# A minibinder against a DUF305 domain-containing protein

The starting design was a helical minibinder of 65 residues, set against a helical face of a DUF305 domain-containing protein from Verrucomicrobiota. No binder described here was made or tested; all structures and binding effects were computed.

Target sequence: MKKIAYMLSALAFLGFGTGAIPLYAQGHHHHEEGTSMKFHHMHEMINHAVEMAAQGSNLIMLGEMGMSPGTDELSIEHGRHHIREAQSLINRVLTSKTMKELHSKGLGESSEMSYTHKLADKAKEYINLVAEMHSVK

Starting binder sequence: MTYAERLAKALILALEATGNVERAGAFLKFYSTDALRETIEELRKDGSSSAKILIEEIKKELRRR

Structure prediction before any mutation:
């Protein structure tokens, strides 16, 4: 587990979506090509924030397990940083210029917006729970 | 909440936010066998389809140990 965990953390940016079913594509309706891509981009950022928090949790756990004396505290601090960055990222999705633009175009009550908010809210709750589990402010 | 309750809730949230079983389950190997067994029990209490999927993923991880 210990060496494998570190290696998996290093490979996290290679993507985990090989078996993904695109749940966010349920609507099948596009208003404009740019609009659909904006929703897709927000969903990608949500996924990234979740992965970043998960990676942060793993780095903290590796450091707490004492696997590499002299580097344990670095692993914990990097993990705390990842979780804080995930919190920042998910909040930026929720308050982004893109989000505000879609609302101003009257898309704030669209099925795509409702779905995007649902995903973002779940991701934010996940990230905050992970931060709580590891005492990250 | 207990650790197992938090982990069960976290796994459900990750699965529902990403829609990806592999992504949600990718880090199960970092948790102790006891933690995972307790988490299965919490997921059973939840009873959702997401919880049932995660129970099967945790069982797969436990078989590899």
């Amino acid at each position: 587990m210990k060496k494998i965990a570190y290696m998996l953390s290093a490979l996290a940016f290679l993507g985990f979506g090989t078996g993904a079913i695109p749940l966010y594509a349920q609507g099948h309706h596009h208003h404009e090509e740019g609009t659909s891509m904006k929703f897709h981009h927000m969903h990608e950022m949500i996924n990234h924030a979740v992965e970043m928090a998960a990676q942060g949790s793993n780095l903290i756990m590796l450091g707490e397990m004492g696997m590499s004396p002299g580097t344990d505290e670095l692993s914990i601090e990097h993990g705390r940083h990842h979780i804080r960055e995930a919190q920042s990222l998910i909040n930026r999705v929720l308050t982004s210029k893109t989000m505000k633009e879609l609302h101003s175009k009257g898309l704030g009550e669209s099925s795509e917006m409702s779905y995007t908010h649902k995903l973002a809210d779940k991701a934010k709750e996940y990230i905050n729970l992970v931060a709580e589990m590891h005492s990250v402010k | 909440m207990t650790y197992a309750e938090r982990l069960a809730k976290a796994l459900i949230l990750a699965l529902e936010a990403t829609g990806n079983v592999e992504r949600a389950g990718a880090f199960l190997k970092f948790y102790s066998t006891d933690a995972l067994r307790e988490t299965i029990e919490e997921l059973r209490k939840d009873g959702s389809s997401s919880a049932k999927i995660l129970i099967e993923e945790i069982k797969k991880e436990l078989r590899r140990r």

The binder's first helix lay along the target from Lys122 to Met133. Near its beginning, Tyr3 rested on target Met133, and Arg6 on target Leu129 and Met133. Binder Lys9 formed a salt bridge with target Glu125 and also leaned on Leu129. Binder Ala10, Leu13 and Ala14 gathered around target Tyr126. Further along, binder Glu16 paired with target Lys122, Ala17 sat against target Lys122 and Ala123, and Thr18 reached target Asn47 and Val50.

On the binder's second helix, Arg23 made a salt bridge with target Glu51, and Phe27 lay against target Ala54, Gln55 and Asn58. In the following loop, Phe30 met target Asn58 and Tyr31 met target Met61. Each variant was built on, and compared with, the working design, meaning the best design so far.

## The second helix and the end of the first

The variant carrying A26R and F27L was predicted to bind the target worse than the starting design. Binder Ala26 had made no lasting contact, whereas Arg26 formed a salt bridge with target Glu51. Binder Leu27 kept the contact with target Ala54 and added Glu51, but gave up Gln55 and Asn58. The binder also shifted, and among other exchanges its Arg23 gained a salt bridge with target Glu44 while its Lys9 lost the one with target Glu125. New charge pairs evidently did not guarantee a better interface, and neither substitution was kept.

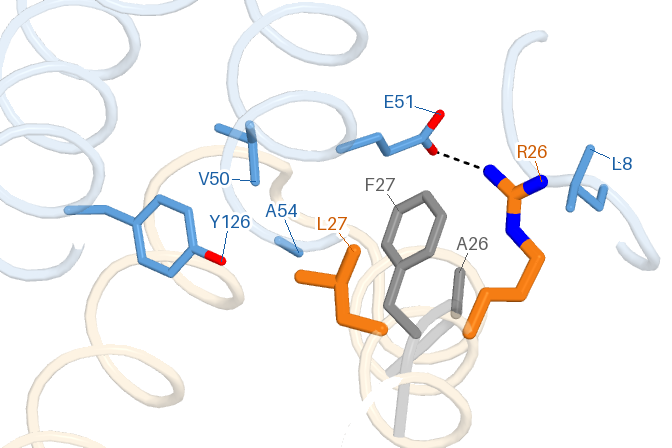
F27L and A26R near target Val50, Glu51, Ala54 and Tyr126, with old side chains in gray, new ones in orange and target residues in blue. Dashes in these pictures mark polar contacts in a single prediction; the discussion ignores those that don't recur across predictions.

The computed effect of F27I alone was strongly negative for binding. The variant could not be placed reliably on the target, so there were no new contacts to read. Isoleucine branches close to the backbone and lacks the broad, flat ring of phenylalanine, so it may have been unable to cover target Ala54, Gln55 and Asn58. The working design retained Phe27.

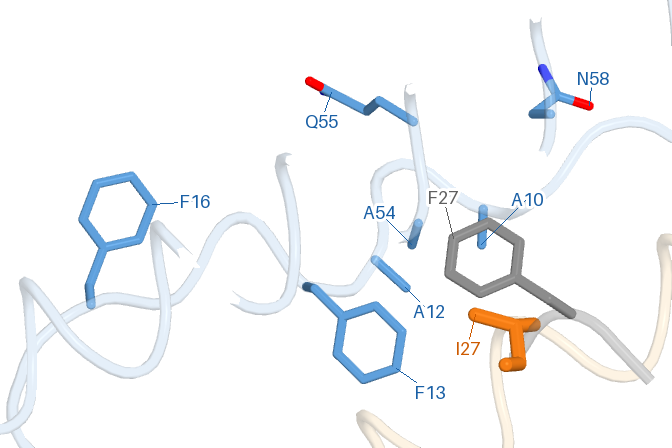
F27I, shown with target residues including Ala54, Gln55 and Asn58.

Relative to the working design, E16L with T18M greatly weakened the predicted association, and no dependable pose emerged. Leucine could not replace the salt bridge from binder Glu16 to target Lys122, and methionine put a much longer side chain where binder Thr18 had met target Asn47 and Val50. Lost charge pairing, crowding or both could have been responsible. The pair was dropped.

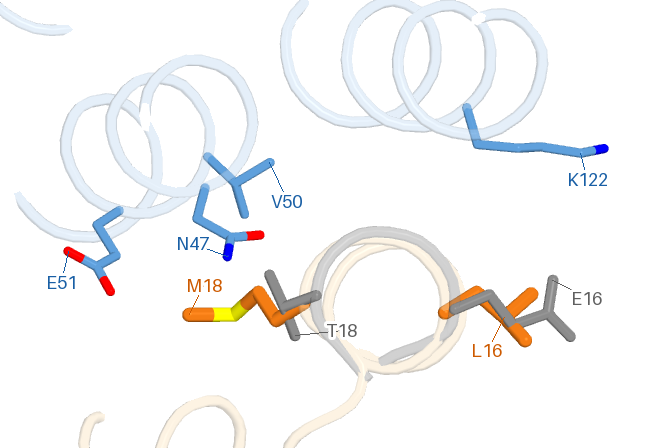
T18M and E16L with target Asn47, Val50, Glu51 and Lys122.

## The loop beside target Asn58

For the F30Y variant, the predicted strength of binding shrank sharply. Binder Phe30 had rested on target Asn58, but with tyrosine the binder's position became uncertain. The only chemical difference was a hydroxyl group, which needs room and, if buried, a hydrogen-bond partner. Perhaps this site could not supply them. Phe30 stayed.

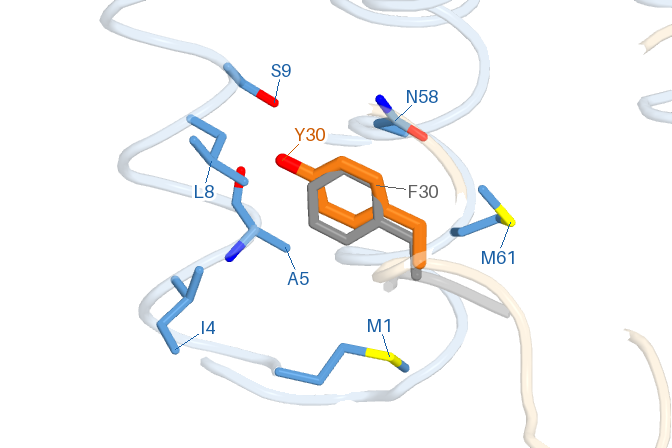
F30Y laid onto the earlier pose, with target residues including Asn58 and Met61.

## Along the first helix

For modelled binding to the target, K9V was very harmful, and the variant had no trustworthy pose. Binder Lys9 had done two jobs, its charged tip pairing with target Glu125 and its hydrocarbon stem offering a surface to target Leu129. Valine is short, uncharged and less comfortable in a helix, and any of these properties might have mattered. It was not adopted.

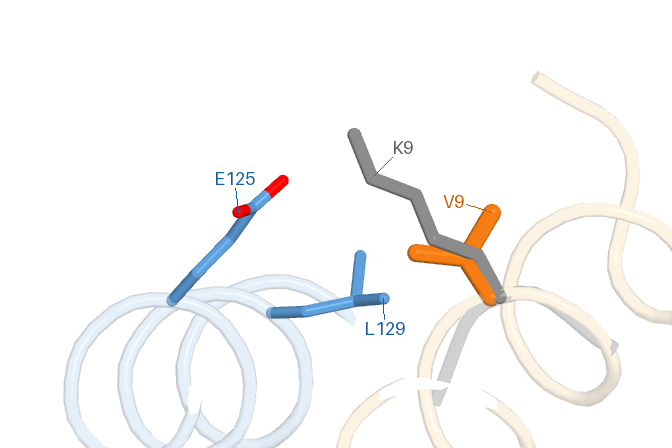
K9V laid onto the earlier pose, beside target Glu125 and Leu129.

The variant combining A17I and G19V was expected to bind worse than the working design. Binder Ile17 kept alanine's contacts with target Lys122 and Ala123 and added Val50 and Leu119, while binder position 19 made no steady contact in either form. The pose moved, bringing binder Leu7 onto target Met133 and binder Phe30 onto target Met61. However, binder Thr18 left target Asn47 and Val50, and binder Glu16 lost its packing against target Lys122. The larger side chain may have gained its contacts at its neighbors' expense, or the loop may have needed glycine's flexibility. Both substitutions were set aside.

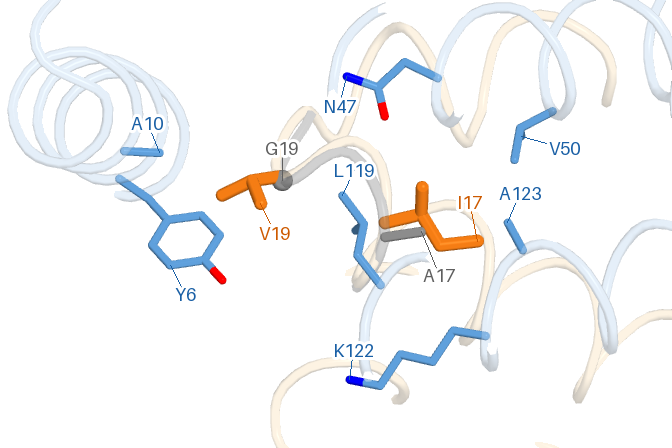
A17I and G19V, with the old binder laid onto the new pose, near target Asn47, Val50, Leu119, Lys122 and Ala123.

Computed against the working design, A14I with E16F came out heavily negative for binding and left the bound arrangement unresolved. Binder Ala14 had sat directly against target Tyr126, where isoleucine might not have fitted. Phenylalanine at binder position 16 again removed the acid facing target Lys122. The two effects could not be separated, and the starting design remained the working design.

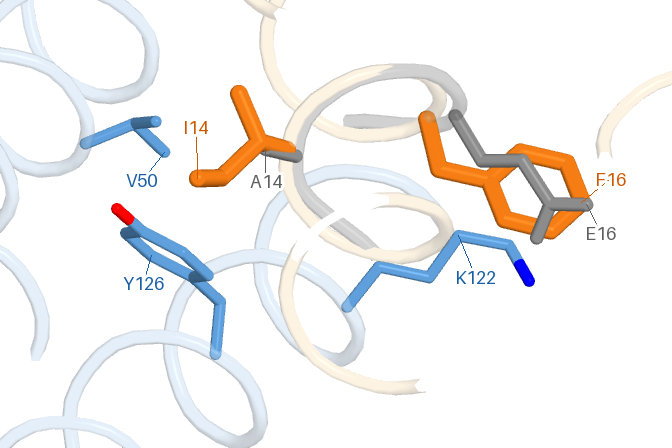
A14I and E16F laid onto the earlier pose, with target Val50, Lys122 and Tyr126.

Relative to the working design, R6K with L36I greatly strengthened the predicted association. Binder Lys6 preserved arginine's packing against target Leu129 and Met133 and added a salt bridge with target Glu132. The binder settled into a shifted pose, in which its Leu7 reached target Met133 and its Phe27 reached target Ser57. Position 36, in the binder's third helix, had no steady target contact before or after.

Since arginine and lysine carry the same charge, any advantage at position 6 probably came from geometry, with the more compact lysine tip better placed for the acid. Ile36 could also have adjusted the binder's own packing, so the credit belonged to the pair. Both substitutions entered the working design.

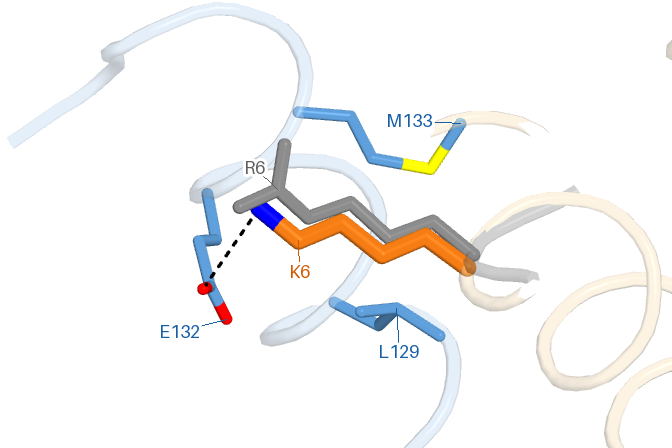
R6K with target Leu129, Glu132 and Met133.

## Behind the interface, and the loop beside target Met61

For the E57Y variant, the predicted strength of binding grew. Position 57 lay in the binder's fourth helix, and neither glutamate nor tyrosine engaged the target consistently, so the contacts did not explain the gain. E57Y was carried forward with R6K and L36I.

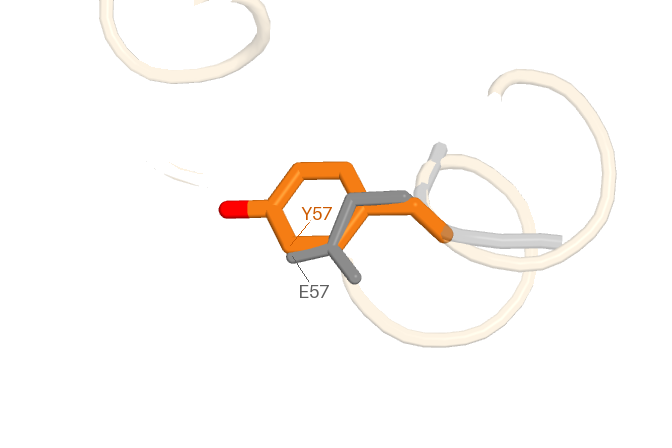
E57Y, with the old binder laid onto the new pose and no target residue near enough to draw.

Y31L was harmful to computed binding. In the binder's loop, leucine still touched target Met61, as tyrosine had, so the loss could not be traced to a missing partner. Aromatic rings often pack favorably against methionine sulfur, and leucine may have made a poorer version of the same contact. Tyr31 was retained.

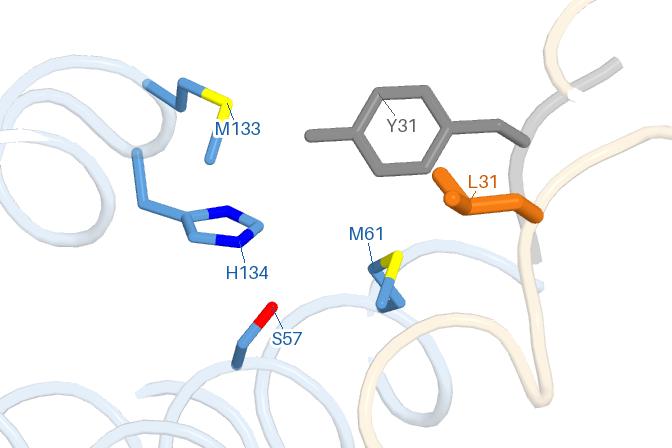
Y31L with target Ser57, Met61, Met133 and His134.

## Across the two contacting helices

The variant with Y3R and E16R was predicted to bind far worse than the working design, and its placement was unreliable. Binder Tyr3 had covered target Met133, and binder Glu16 had paired with target Lys122. Arginine at position 16 would have set one positive charge against another, which offered a plausible explanation, although this variant alone could not apportion the loss. Neither substitution was kept.

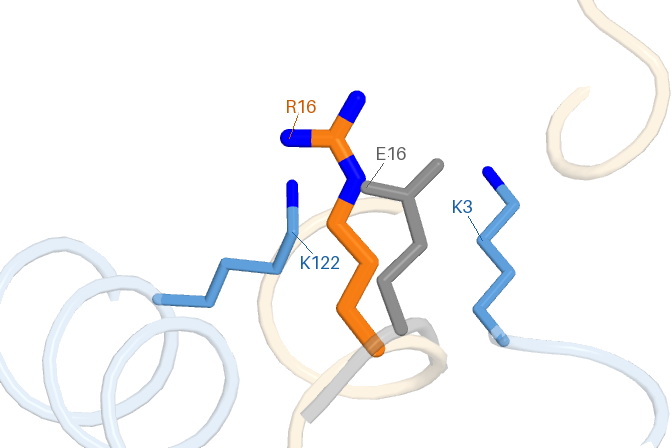
E16R laid onto the earlier pose, with target Lys3 and Lys122.

The computed outcome for K29Q was essentially flat for binding. Lys29, on the binder's second helix, only grazed target Asn58, and glutamine did the same. A charge with no salt-bridge partner on the target seemed to contribute little. The working design was left as it was.

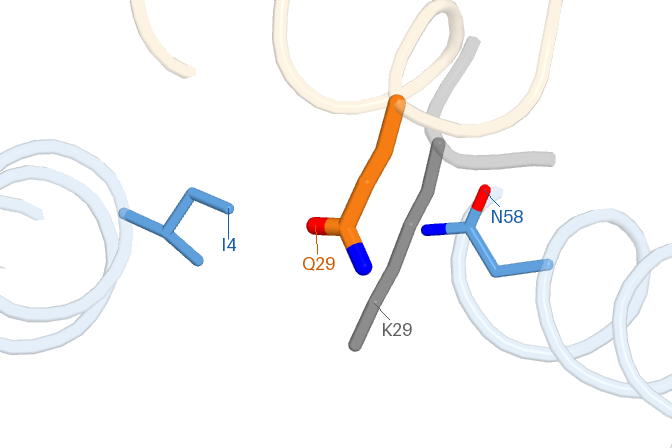
K29Q with target Ile4 and Asn58.

Compared with the working design, K9M with A26P weakened the modelled association. Binder Met9 still lay against target Leu129 but could not form the salt bridge with target Glu125. Binder Ala26 had brushed target Asn58 in the working design, whereas Pro26 made no regular contact. The pose shifted, and binder Phe27 lost the packing it had by then with target Ala54, Val130 and Met133. Proline lacks the backbone hydrogen that helices use for hydrogen bonding, so it may have distorted the second helix beside Phe27. Either substitution could have contributed, and both were discarded.

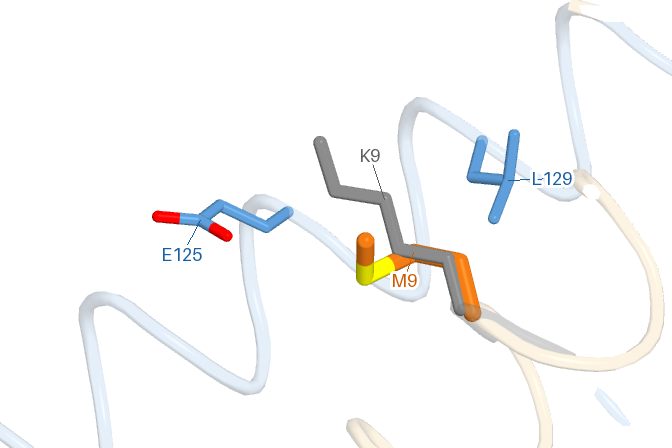
K9M with target Glu125 and Leu129.

With L13R, the expected strength of binding fell steeply, and no convincing pose was found. Leu13 had occupied the middle of the binder's first-helix interface, against target Lys122, Glu125 and Tyr126. Although two of those residues are charged, their stems and the tyrosine ring can form a largely nonpolar bed. Arginine probably brought too much length and charge into that space, and Leu13 stayed.

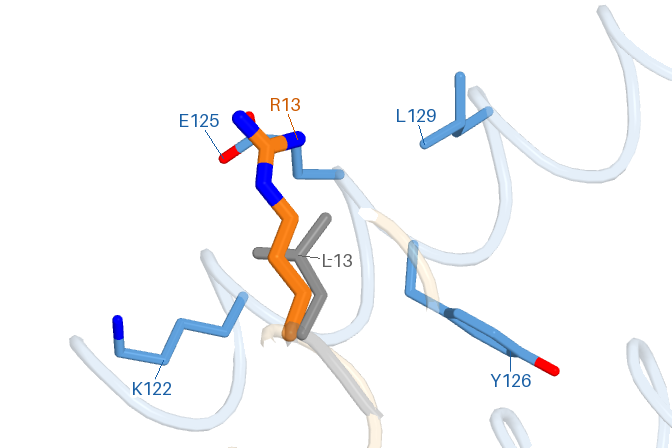
L13R laid onto the earlier pose, with target Lys122, Glu125, Tyr126 and Leu129.

## The binder's amino-terminal end

For predicted binding, Y3R with N20I was largely inconsequential. Binder Arg3 gave up tyrosine's contact with target Met133, binder loop position 20 stayed without a steady partner, and binder Arg23 lost its packing against target Asn47. Unless Ile20 was compensating, Y3R was tolerated, which pointed to E16R as the likelier cause of the earlier large loss. The pair was not carried forward.

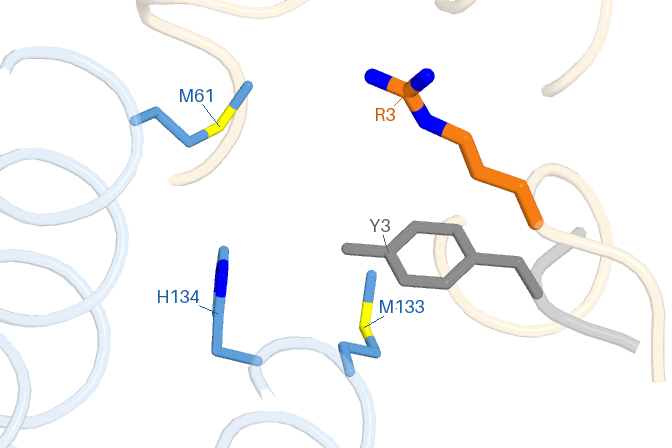
Y3R with target Met61, Met133 and His134.

The T2S variant was predicted to bind about as well as the working design. Neither threonine nor serine, just ahead of the binder's first helix, held a contact with the target, so removing a methyl group there presumably changed little. Thr2 remained.

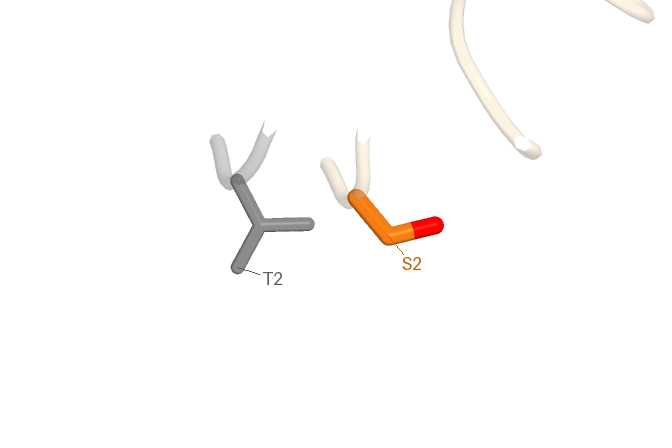
T2S, with no target residue close enough to be shown.

## The whole interface

The best design overall carried R6K, L36I and E57Y. It was predicted to bind far better than the starting design, and its interface was modelled with confidence.

Final binder sequence: MTYAEKLAKALILALEATGNVERAGAFLKFYSTDAIRETIEELRKDGSSSAKILIEYIKKELRRR

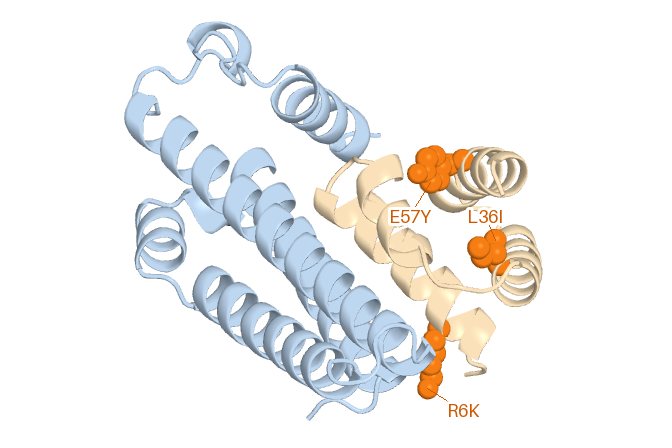
The final complex, with the target in pale blue, the binder in pale orange and the side chains changed by R6K, L36I and E57Y as orange spheres.

Against this target, the predictions favored a first helix with a close-fitting nonpolar middle and complementary charges around it. Binder Leu13 and the small Ala10 and Ala14 covered target Tyr126, Ala17 and Thr18 fitted the far end of the site, and Leu7 met target Met133. Binder Lys6 and Lys9 paired with target Glu132 and Glu125, respectively, while binder Glu16 paired with target Lys122. Every variant that replaced Glu16 fared far worse, though each also carried another substitution.

On the second helix and its loop, the favored design paired Arg23 with target Glu51 and presented aromatic rings. Binder Phe27 lay against target Ala54, Ser57, Val130 and Met133, binder Phe30 against target Asn58, Met61, Leu62 and Met65, and binder Tyr31 against target Met61. Binder positions 2, 3, 20 and 29 appeared tolerant of the substitutions tried, and Tyr57 helped for reasons the contacts did not reveal.

The predictions argued against trading the binder's rings at 27 or 31 for aliphatic side chains, adding a hydroxyl at 30, placing arginine at 13 or giving up lysine at 9. Less certainly, because the substitutions came in pairs, they also disfavored extra bulk at 14, 17, 18 or 19 and proline at 26. Overall, they favored matched charges, aromatic cover around target Ala54 and Met61, and small side chains where the helices came closest.